Engineer: The site includes a phenylalanine at the very end of the target chain, a cyanobacterial protein with a tyrosine-specific phosphatase domain. The target sequence is: MLDLIICGVPEVNDYIDNVDGIISIMNPAWRIYAPQSIDQKKEENRHNVLELEFDDVWAENVELGQELISKDILYEVLDFADNFRDKYGEDGTLLIHCHEGISRSSAIALTILTYLTDDVSEAIEIVNDVRPQAMPNIEVIRVADDILKLEGEFIHQVVNFFYF

The binder is a nanobody, numbered sequentially along its chain, and starts as: QVQLAESGGGLVQAGGSLRLSCAASGRAISALNLGWFRQAPGKERDFVAGILARDNSIYYADSVKGRFTITRDNYKNTLYLQMDSLKPEDTAVYYCKGAWPDARTGLLVSVWGQGTLVTVSS

Co-folded model of the target and the binder:
Amino acid sequence: MLDLIICGVPEVNDYIDNVDGIISIMNPAWRIYAPQSIDQKKEENRHNVLELEFDDVWAENVELGQELISKDILYEVLDFADNFRDKYGEDGTLLIHCHEGISRSSAIALTILTYLTDDVSEAIEIVNDVRPQAMPNIEVIRVADDILKLEGEFIHQVVNFFYF
Amino acid sequence: QVQLAESGGGLVQAGGSLRLSCAASGRAISALNLGWFRQAPGKERDFVAGILARDNSIYYADSVKGRFTITRDNYKNTLYLQMDSLKPEDTAVYYCKGAWPDARTGLLVSVWGQGTLVTVSS
């Protein structure tokens, strides 16, 4: 199983020298506030860095100018995960961050782990172990449930574990 | 201190209806993730229905969809479960649960009510 780090922007520099890949999640137009160390990682190998931009919102709360997660973004995530596993196998360390390391990054982590293991409960256990504060963005989980053809099971298990 | 108190349980014949109440104190229920759970004899406590504080989305277990309705009254600070078309397999102790992230640690904190017994006879 790949080694996973979930964190916020202030914590990225604590880990970045010891990770093989990064998924960096920022609000649209806020990329310049991401840690500059990510740019150095891109210079080493840009295929080990995935940069995503979407807001931490759910469909019923989205406001003007905010961007929801999309299927296109999640397809990029799944593609990145496949390439990362092919390159690093079970020994790779992947860092996933958003602003606080609570909502967007944990939801993307759950999506990757569920995709790679085909086991929602294992994904939940891993994320809870590495980030006990996780409160996954449910809009990401809804879109991922649809893409992965999980028929609401992903939503139900994540909501039950992290929110109730 | 957040406290929850269930009421409204009782004996009802199959096909009948009951309405459960969960009165909350110590925190506005609009700030809580709120759920109903049930525990049948010899079984583990199972999720029935819930409302998330963040977006007011509602979730139901498949076994109760279309028969049970969860609602809340923010003025009375009370969560409700309307149970229609009751079946003997709905017999259980019903519990109210409230959950919220702790402001200091970010970890989910929760509290349970004491439960109310629902018995559905055939």

How does it meet that phenylalanine?

Analyst: In the model, the target's F164 and neighboring Y163 lie among side chains from all three CDRs and the framework. CDR2 also reaches a target loop carrying D56, W58 and E60, while CDR3 touches the target's P132, Q133 and M135. Every structure and binding effect here is predicted by computation, not measured.

Engineer: What about A31E with L32M? Neither CDR1 residue has a steady target contact.

Analyst: The variant ranks higher and becomes the parent, the design that new variants are built on and compared with. Neither new side chain engages the target. The binder's L108 gains contact with the target's F164, but the contacts offer no clear explanation.

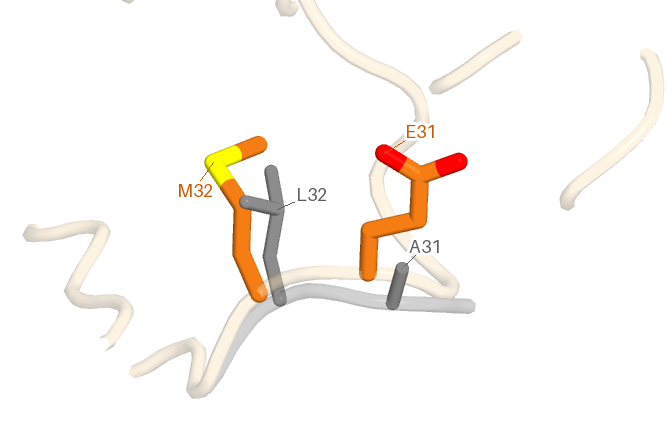
A31E and L32M, with old side chains gray and new ones orange; target residues, blue in close-ups, are too distant to appear. Throughout, dashed lines are the polar contacts of just the one model drawn; the text counts only contacts that most of the models share.

Engineer: Take R54I with L107K. R54 forms a salt bridge and a backbone hydrogen bond with the target's D56 and rests on its W58. L107 lies against the target's P132 and Q133.

Analyst: The predicted effect is strongly negative, so the parent stays. I54 keeps only W58, K107 has no steady partner, and the binder's L52 trades W58 for the target's V159. Weakening two separate patches probably explains it, though their shares are unknown.

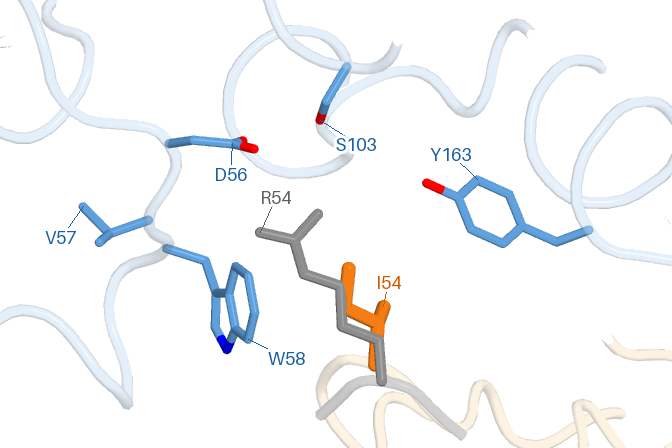
R54I with the target's D56, W58 and Y163.

Engineer: And N33F? This CDR1 asparagine touches the target's Y163 and F164 and hydrogen-bonds to the Y163 backbone.

Analyst: It ranks far lower, with no reliable bound arrangement. A phenyl ring cannot make that hydrogen bond and probably crowds the target's aromatic pair.

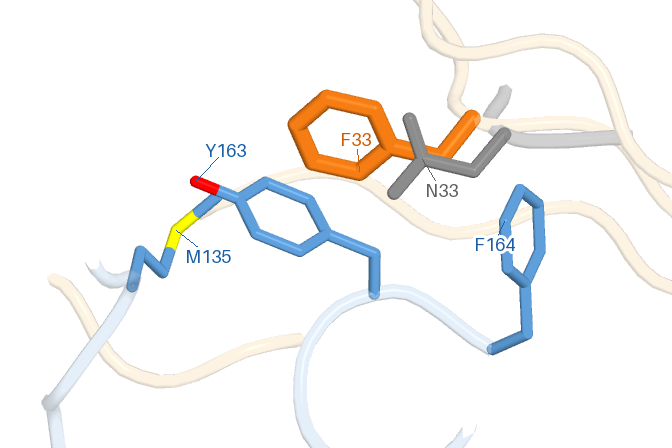
N33F with the target's M135, Y163 and F164.

Engineer: L34I with G50W changes two residues that only graze the target's F164. How does that fare?

Analyst: It is computed to be very unfavorable. I34 remains marginal, while W50 reaches the target's I138 and F164. However, the binder's F47 loses F164, L52 loses W58, and R54 loses its backbone bond to D56. The added ring may displace established contacts, though L34I could contribute.

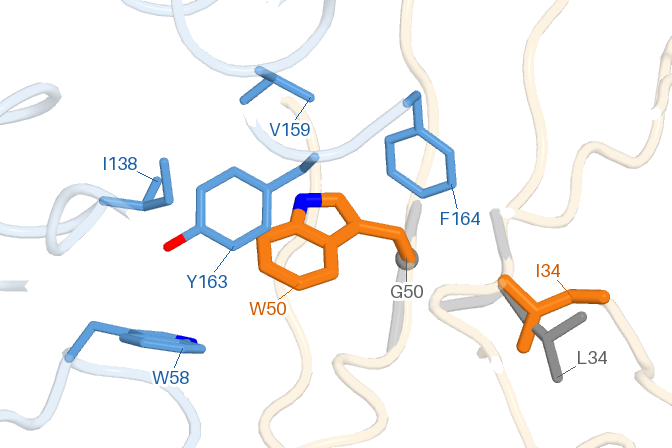
G50W and L34I near the target's I138 and F164, with the old binder laid onto the new pose.

Engineer: Suppose L34V accompanies R54Q. L34 skims the target's F164, and R54 holds its D56 and W58.

Analyst: That is predicted to be neutral, and the parent is kept. V34 still skims F164. Q54 gives up D56 but keeps W58, and both touches and hydrogen-bonds to the target's Y163, while the binder's L52 loses W58. The salt bridge seems replaceable when another polar contact forms, unless L34V masks a cost.

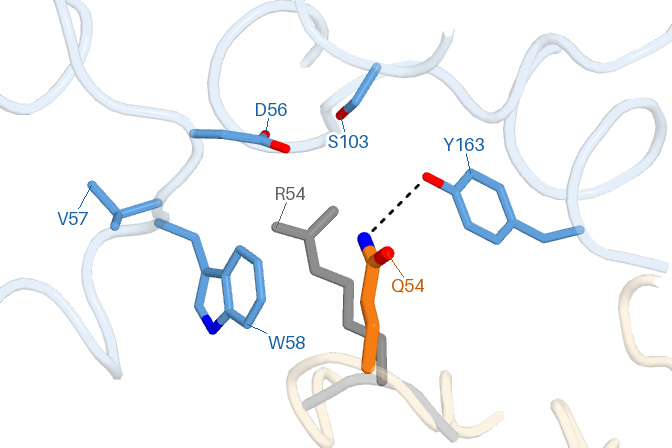
R54Q with the target's D56, W58 and Y163.

Engineer: What of S57D with G106N? The binder's S57 brushes the target's W58, and G106 brushes its Q133.

Analyst: The pair ranks lower. Both contacts become fuller, and D57 forms a salt bridge with the target's R142, but it also sits near the target's E60. Repulsion between the acids may outweigh the gain, or losing glycine's flexibility may strain CDR3.

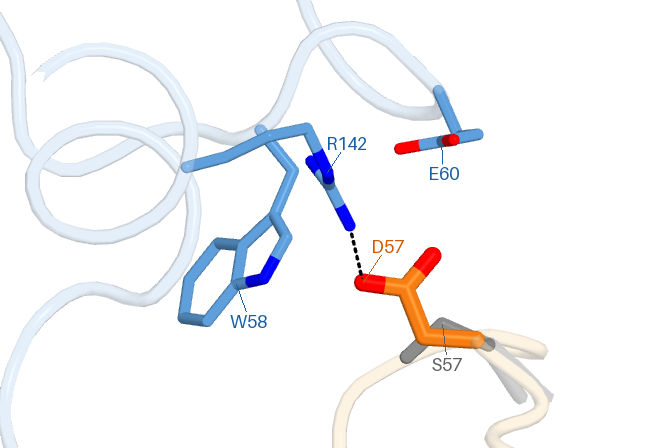
S57D with the target's W58, E60 and R142.

Engineer: How about L52T? That CDR2 leucine touches the target's W58, Y163 and F164.

Analyst: The replacement is predicted to be deleterious. T52 keeps Y163 and F164 but misses W58. The binder's Y59 gains F164, yet A99 loses it and L108 loses Y163. Threonine is probably too short and polar to bridge the three aromatic side chains.

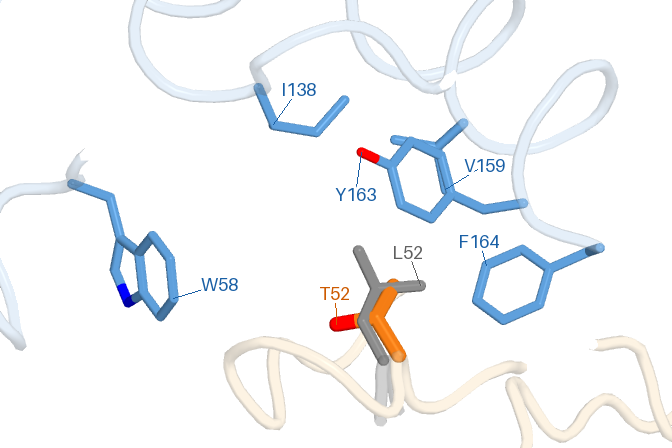
L52T with the target's W58, Y163 and F164.

Engineer: Consider N33L with D55W. N33 bonds to the target's Y163 backbone, and D55 lies on the target's W58, close to its similarly charged E60.

Analyst: This variant ranks much lower, and its placement is too uncertain to read contacts from. Leucine, like phenylalanine, removes the side-chain hydrogen bond at position 33, a plausible shared cause. Tryptophan's bulk may add to the problem.

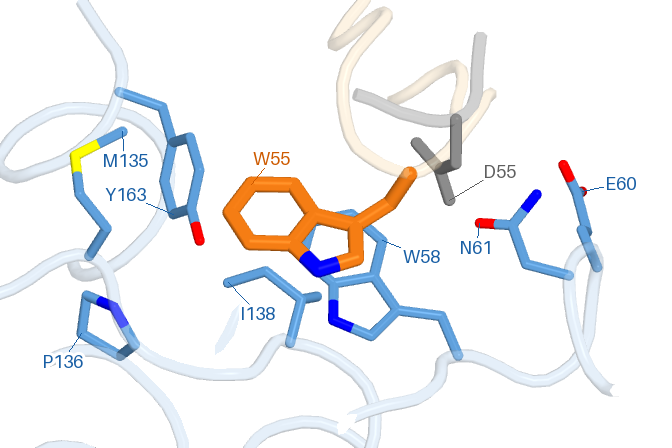
D55W near the target's W58, E60 and N61, with the variant laid onto the earlier design's pose.

Engineer: And R54W with L107H? The old residues contact the target's D56 and W58, and its P132 and Q133, respectively.

Analyst: The predicted effect is sharply negative, with no dependable pose. Tryptophan may be too bulky to follow arginine or glutamine, and histidine may poorly replace a nonpolar contact. Either could be responsible.

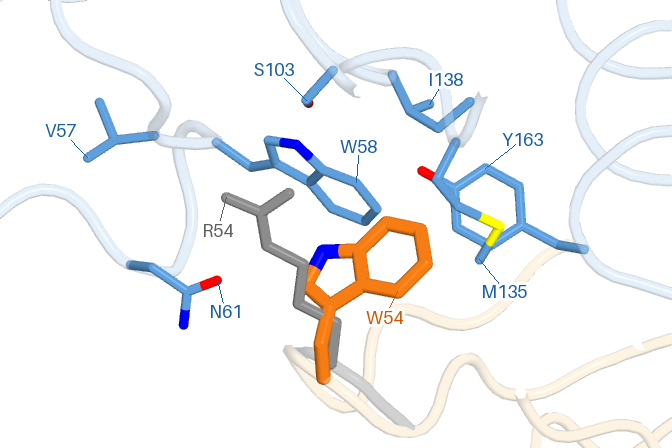
R54W near the target's W58 and Y163, with the variant laid onto the earlier design's pose.

Engineer: What happens with L34V and R104E? L34 hardly reaches the target's F164, and R104 in CDR3 has no lasting target contact.

Analyst: Together they are computed to be favorable, and both pass into the new parent. V34 stays marginal and E104 finds no steady partner, so contacts don't explain the gain. Neither replacement appears alone, so neither can take the credit.

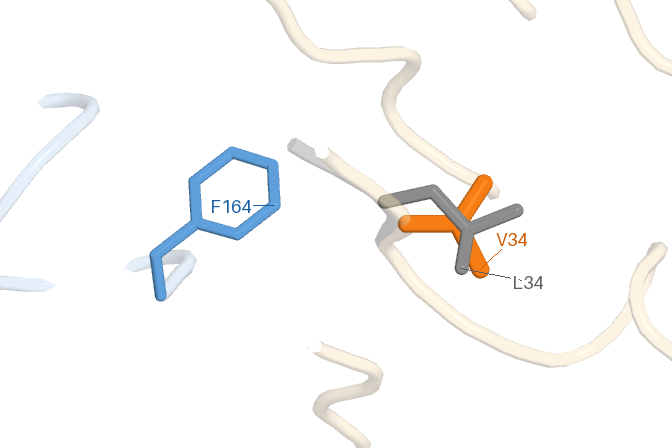
L34V with the target's F164.

Engineer: Now D55A. In this parent, the binder's aspartate rests against the target's W58.

Analyst: It is predicted to be beneficial and is carried forward. A55 touches the target's W58 and N61. The binder's S57 now lies on W58 and hydrogen-bonds to the target's E60, and P101 reaches the target's M135. A small, uncharged side chain probably lets CDR2 settle against this acidic loop.

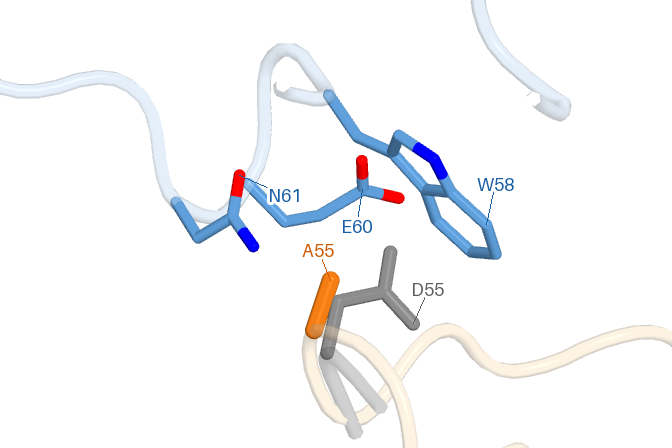
D55A with the target's W58, E60 and N61.

Engineer: What does L108Y do? This CDR3 leucine sits against the target's Y163 and F164.

Analyst: It ranks far below the parent. Y108 touches the target's M135 and Y163 but not F164, and the binder's P101 loses M135. The longer, rigid side chain seems to take over a neighbor's contact while abandoning the terminal ring.

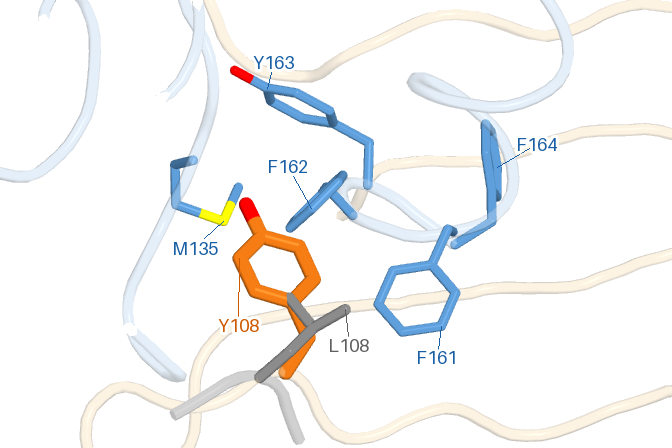
L108Y with the target's M135, Y163 and F164.

Engineer: Take A99F with G106L. In this parent, A99 lightly touches the target's Y163 and F164, and G106 its Q133.

Analyst: The combination is computed to be highly unfavorable, and no trustworthy complex emerges. Light contact need not mean spare room. Enlarging these residues may cause clashes or distort CDR3.

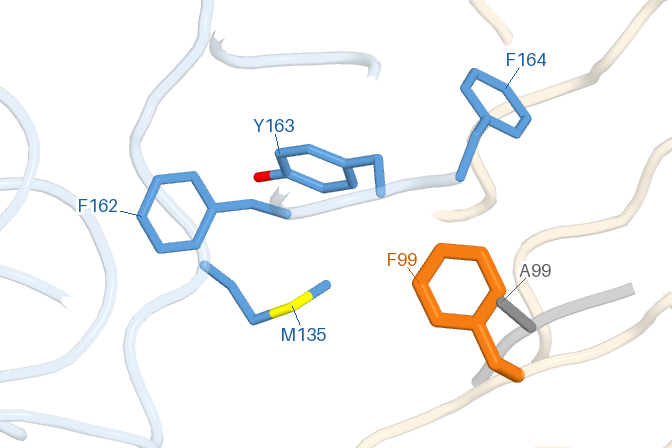
A99F with the target's M135, Y163 and F164.

Engineer: How about L52K with L107P? L52 spans the target's W58, Y163 and F164, and L107 covers its P132 and Q133.

Analyst: These are predicted to be severely deleterious together, leaving the pose unresolved. Lysine would put a charge into a nonpolar cluster, and proline would restrict the CDR3 backbone. Both are plausible causes.

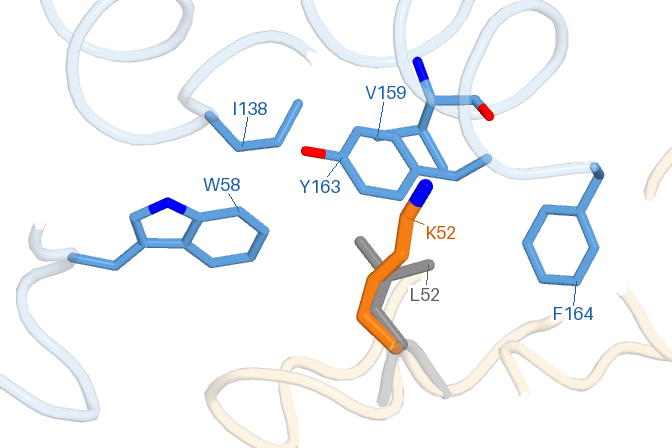
L52K near the target's W58, Y163 and F164, with the variant laid onto the earlier design's pose.

Engineer: And K97G with L108W? K97 lies along the target's F164 and hydrogen-bonds to its backbone, while L108 touches the target's Y163 and F164.

Analyst: The predicted effect is heavily negative, with no convincing placement. Glycine removes a positive side chain that probably suits the target's terminal carboxylate. Tryptophan, like tyrosine, may also be too large at position 108.

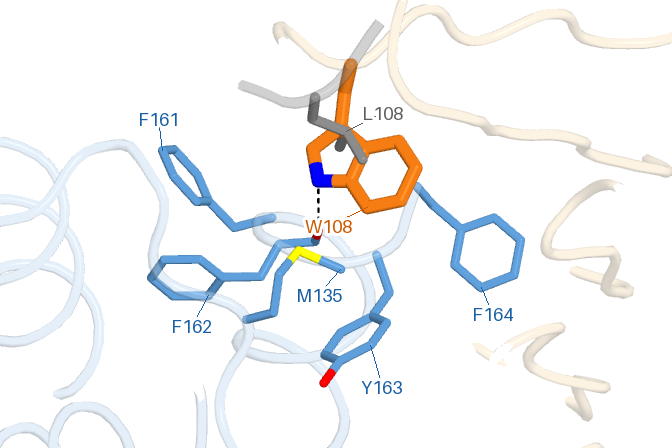
L108W with the target's M135, Y163 and F164.

Engineer: What about L107M alone, where leucine meets the target's P132 and Q133?

Analyst: It ranks lower. M107 keeps only P132, and the target's M135 switches from the binder's P101 to L108. Leucine's branched shape probably fits this patch better than a flexible, unbranched chain.

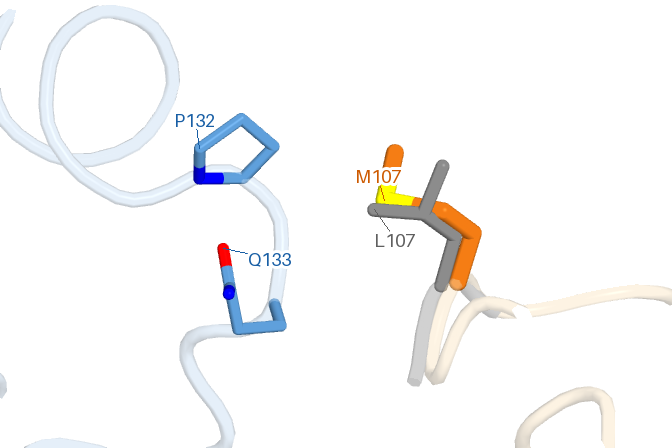
L107M with the target's P132 and Q133.

Engineer: Consider S57Q with L107F. The binder's S57 touches the target's W58 and bonds to its E60, and L107 contacts its P132 and Q133.

Analyst: The variant is computed to be markedly unfavorable. Both new residues keep those partners, and Q57 also presses against E60. But the binder's Y59 loses its contact with the target's I138 and its hydrogen bond to R142, and K97 no longer lies against F164. The larger side chains may shift the binder, though their effects can't be separated.

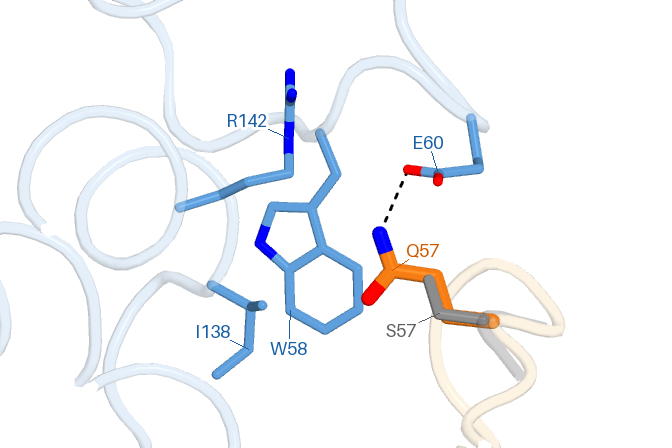
S57Q with the target's W58, E60, I138 and R142.

Engineer: Which design is best overall?

Analyst: The one carrying A31E, L32M, L34V, D55A and R104E. It ranks far higher than the start, with a confidently predicted interface. Its sequence is: QVQLAESGGGLVQAGGSLRLSCAASGRAISEMNVGWFRQAPGKERDFVAGILARANSIYYADSVKGRFTITRDNYKNTLYLQMDSLKPEDTAVYYCKGAWPDAETGLLVSVWGQGTLVTVSS

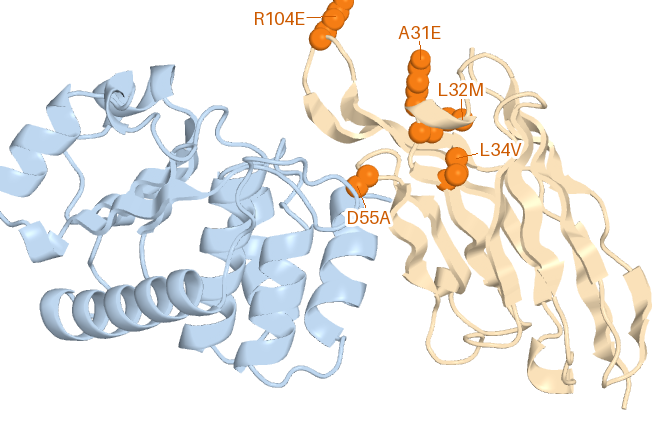
The whole final complex, target pale blue and binder pale orange, with side chains that differ from the start as orange spheres.

Engineer: So what does this target want from a binder?

Analyst: The predictions favor a close fit around its Y163 and F164. The binder's N33 and K97 supply hydrogen bonds to their backbone, with leucines at 52 and 108 and the framework's F37 and F47 providing nonpolar contact. Leucine is also preferred at 107, against the target's P132 and Q133.

Along the target's acidic loop, the predictions favor arginine or possibly glutamine at binder position 54, alanine at 55 and serine at 57. The binder's Y59 adds contact with the target's I138, I155 and V159 and bonds to its R142.

They argue against acidic side chains beside the target's E60, nonpolar replacements for the binder's N33, and a shorter, polar residue at 52. They also discourage extra bulk at binder positions 50, 99 and 108, although the evidence for 50 and 99 comes only from paired replacements.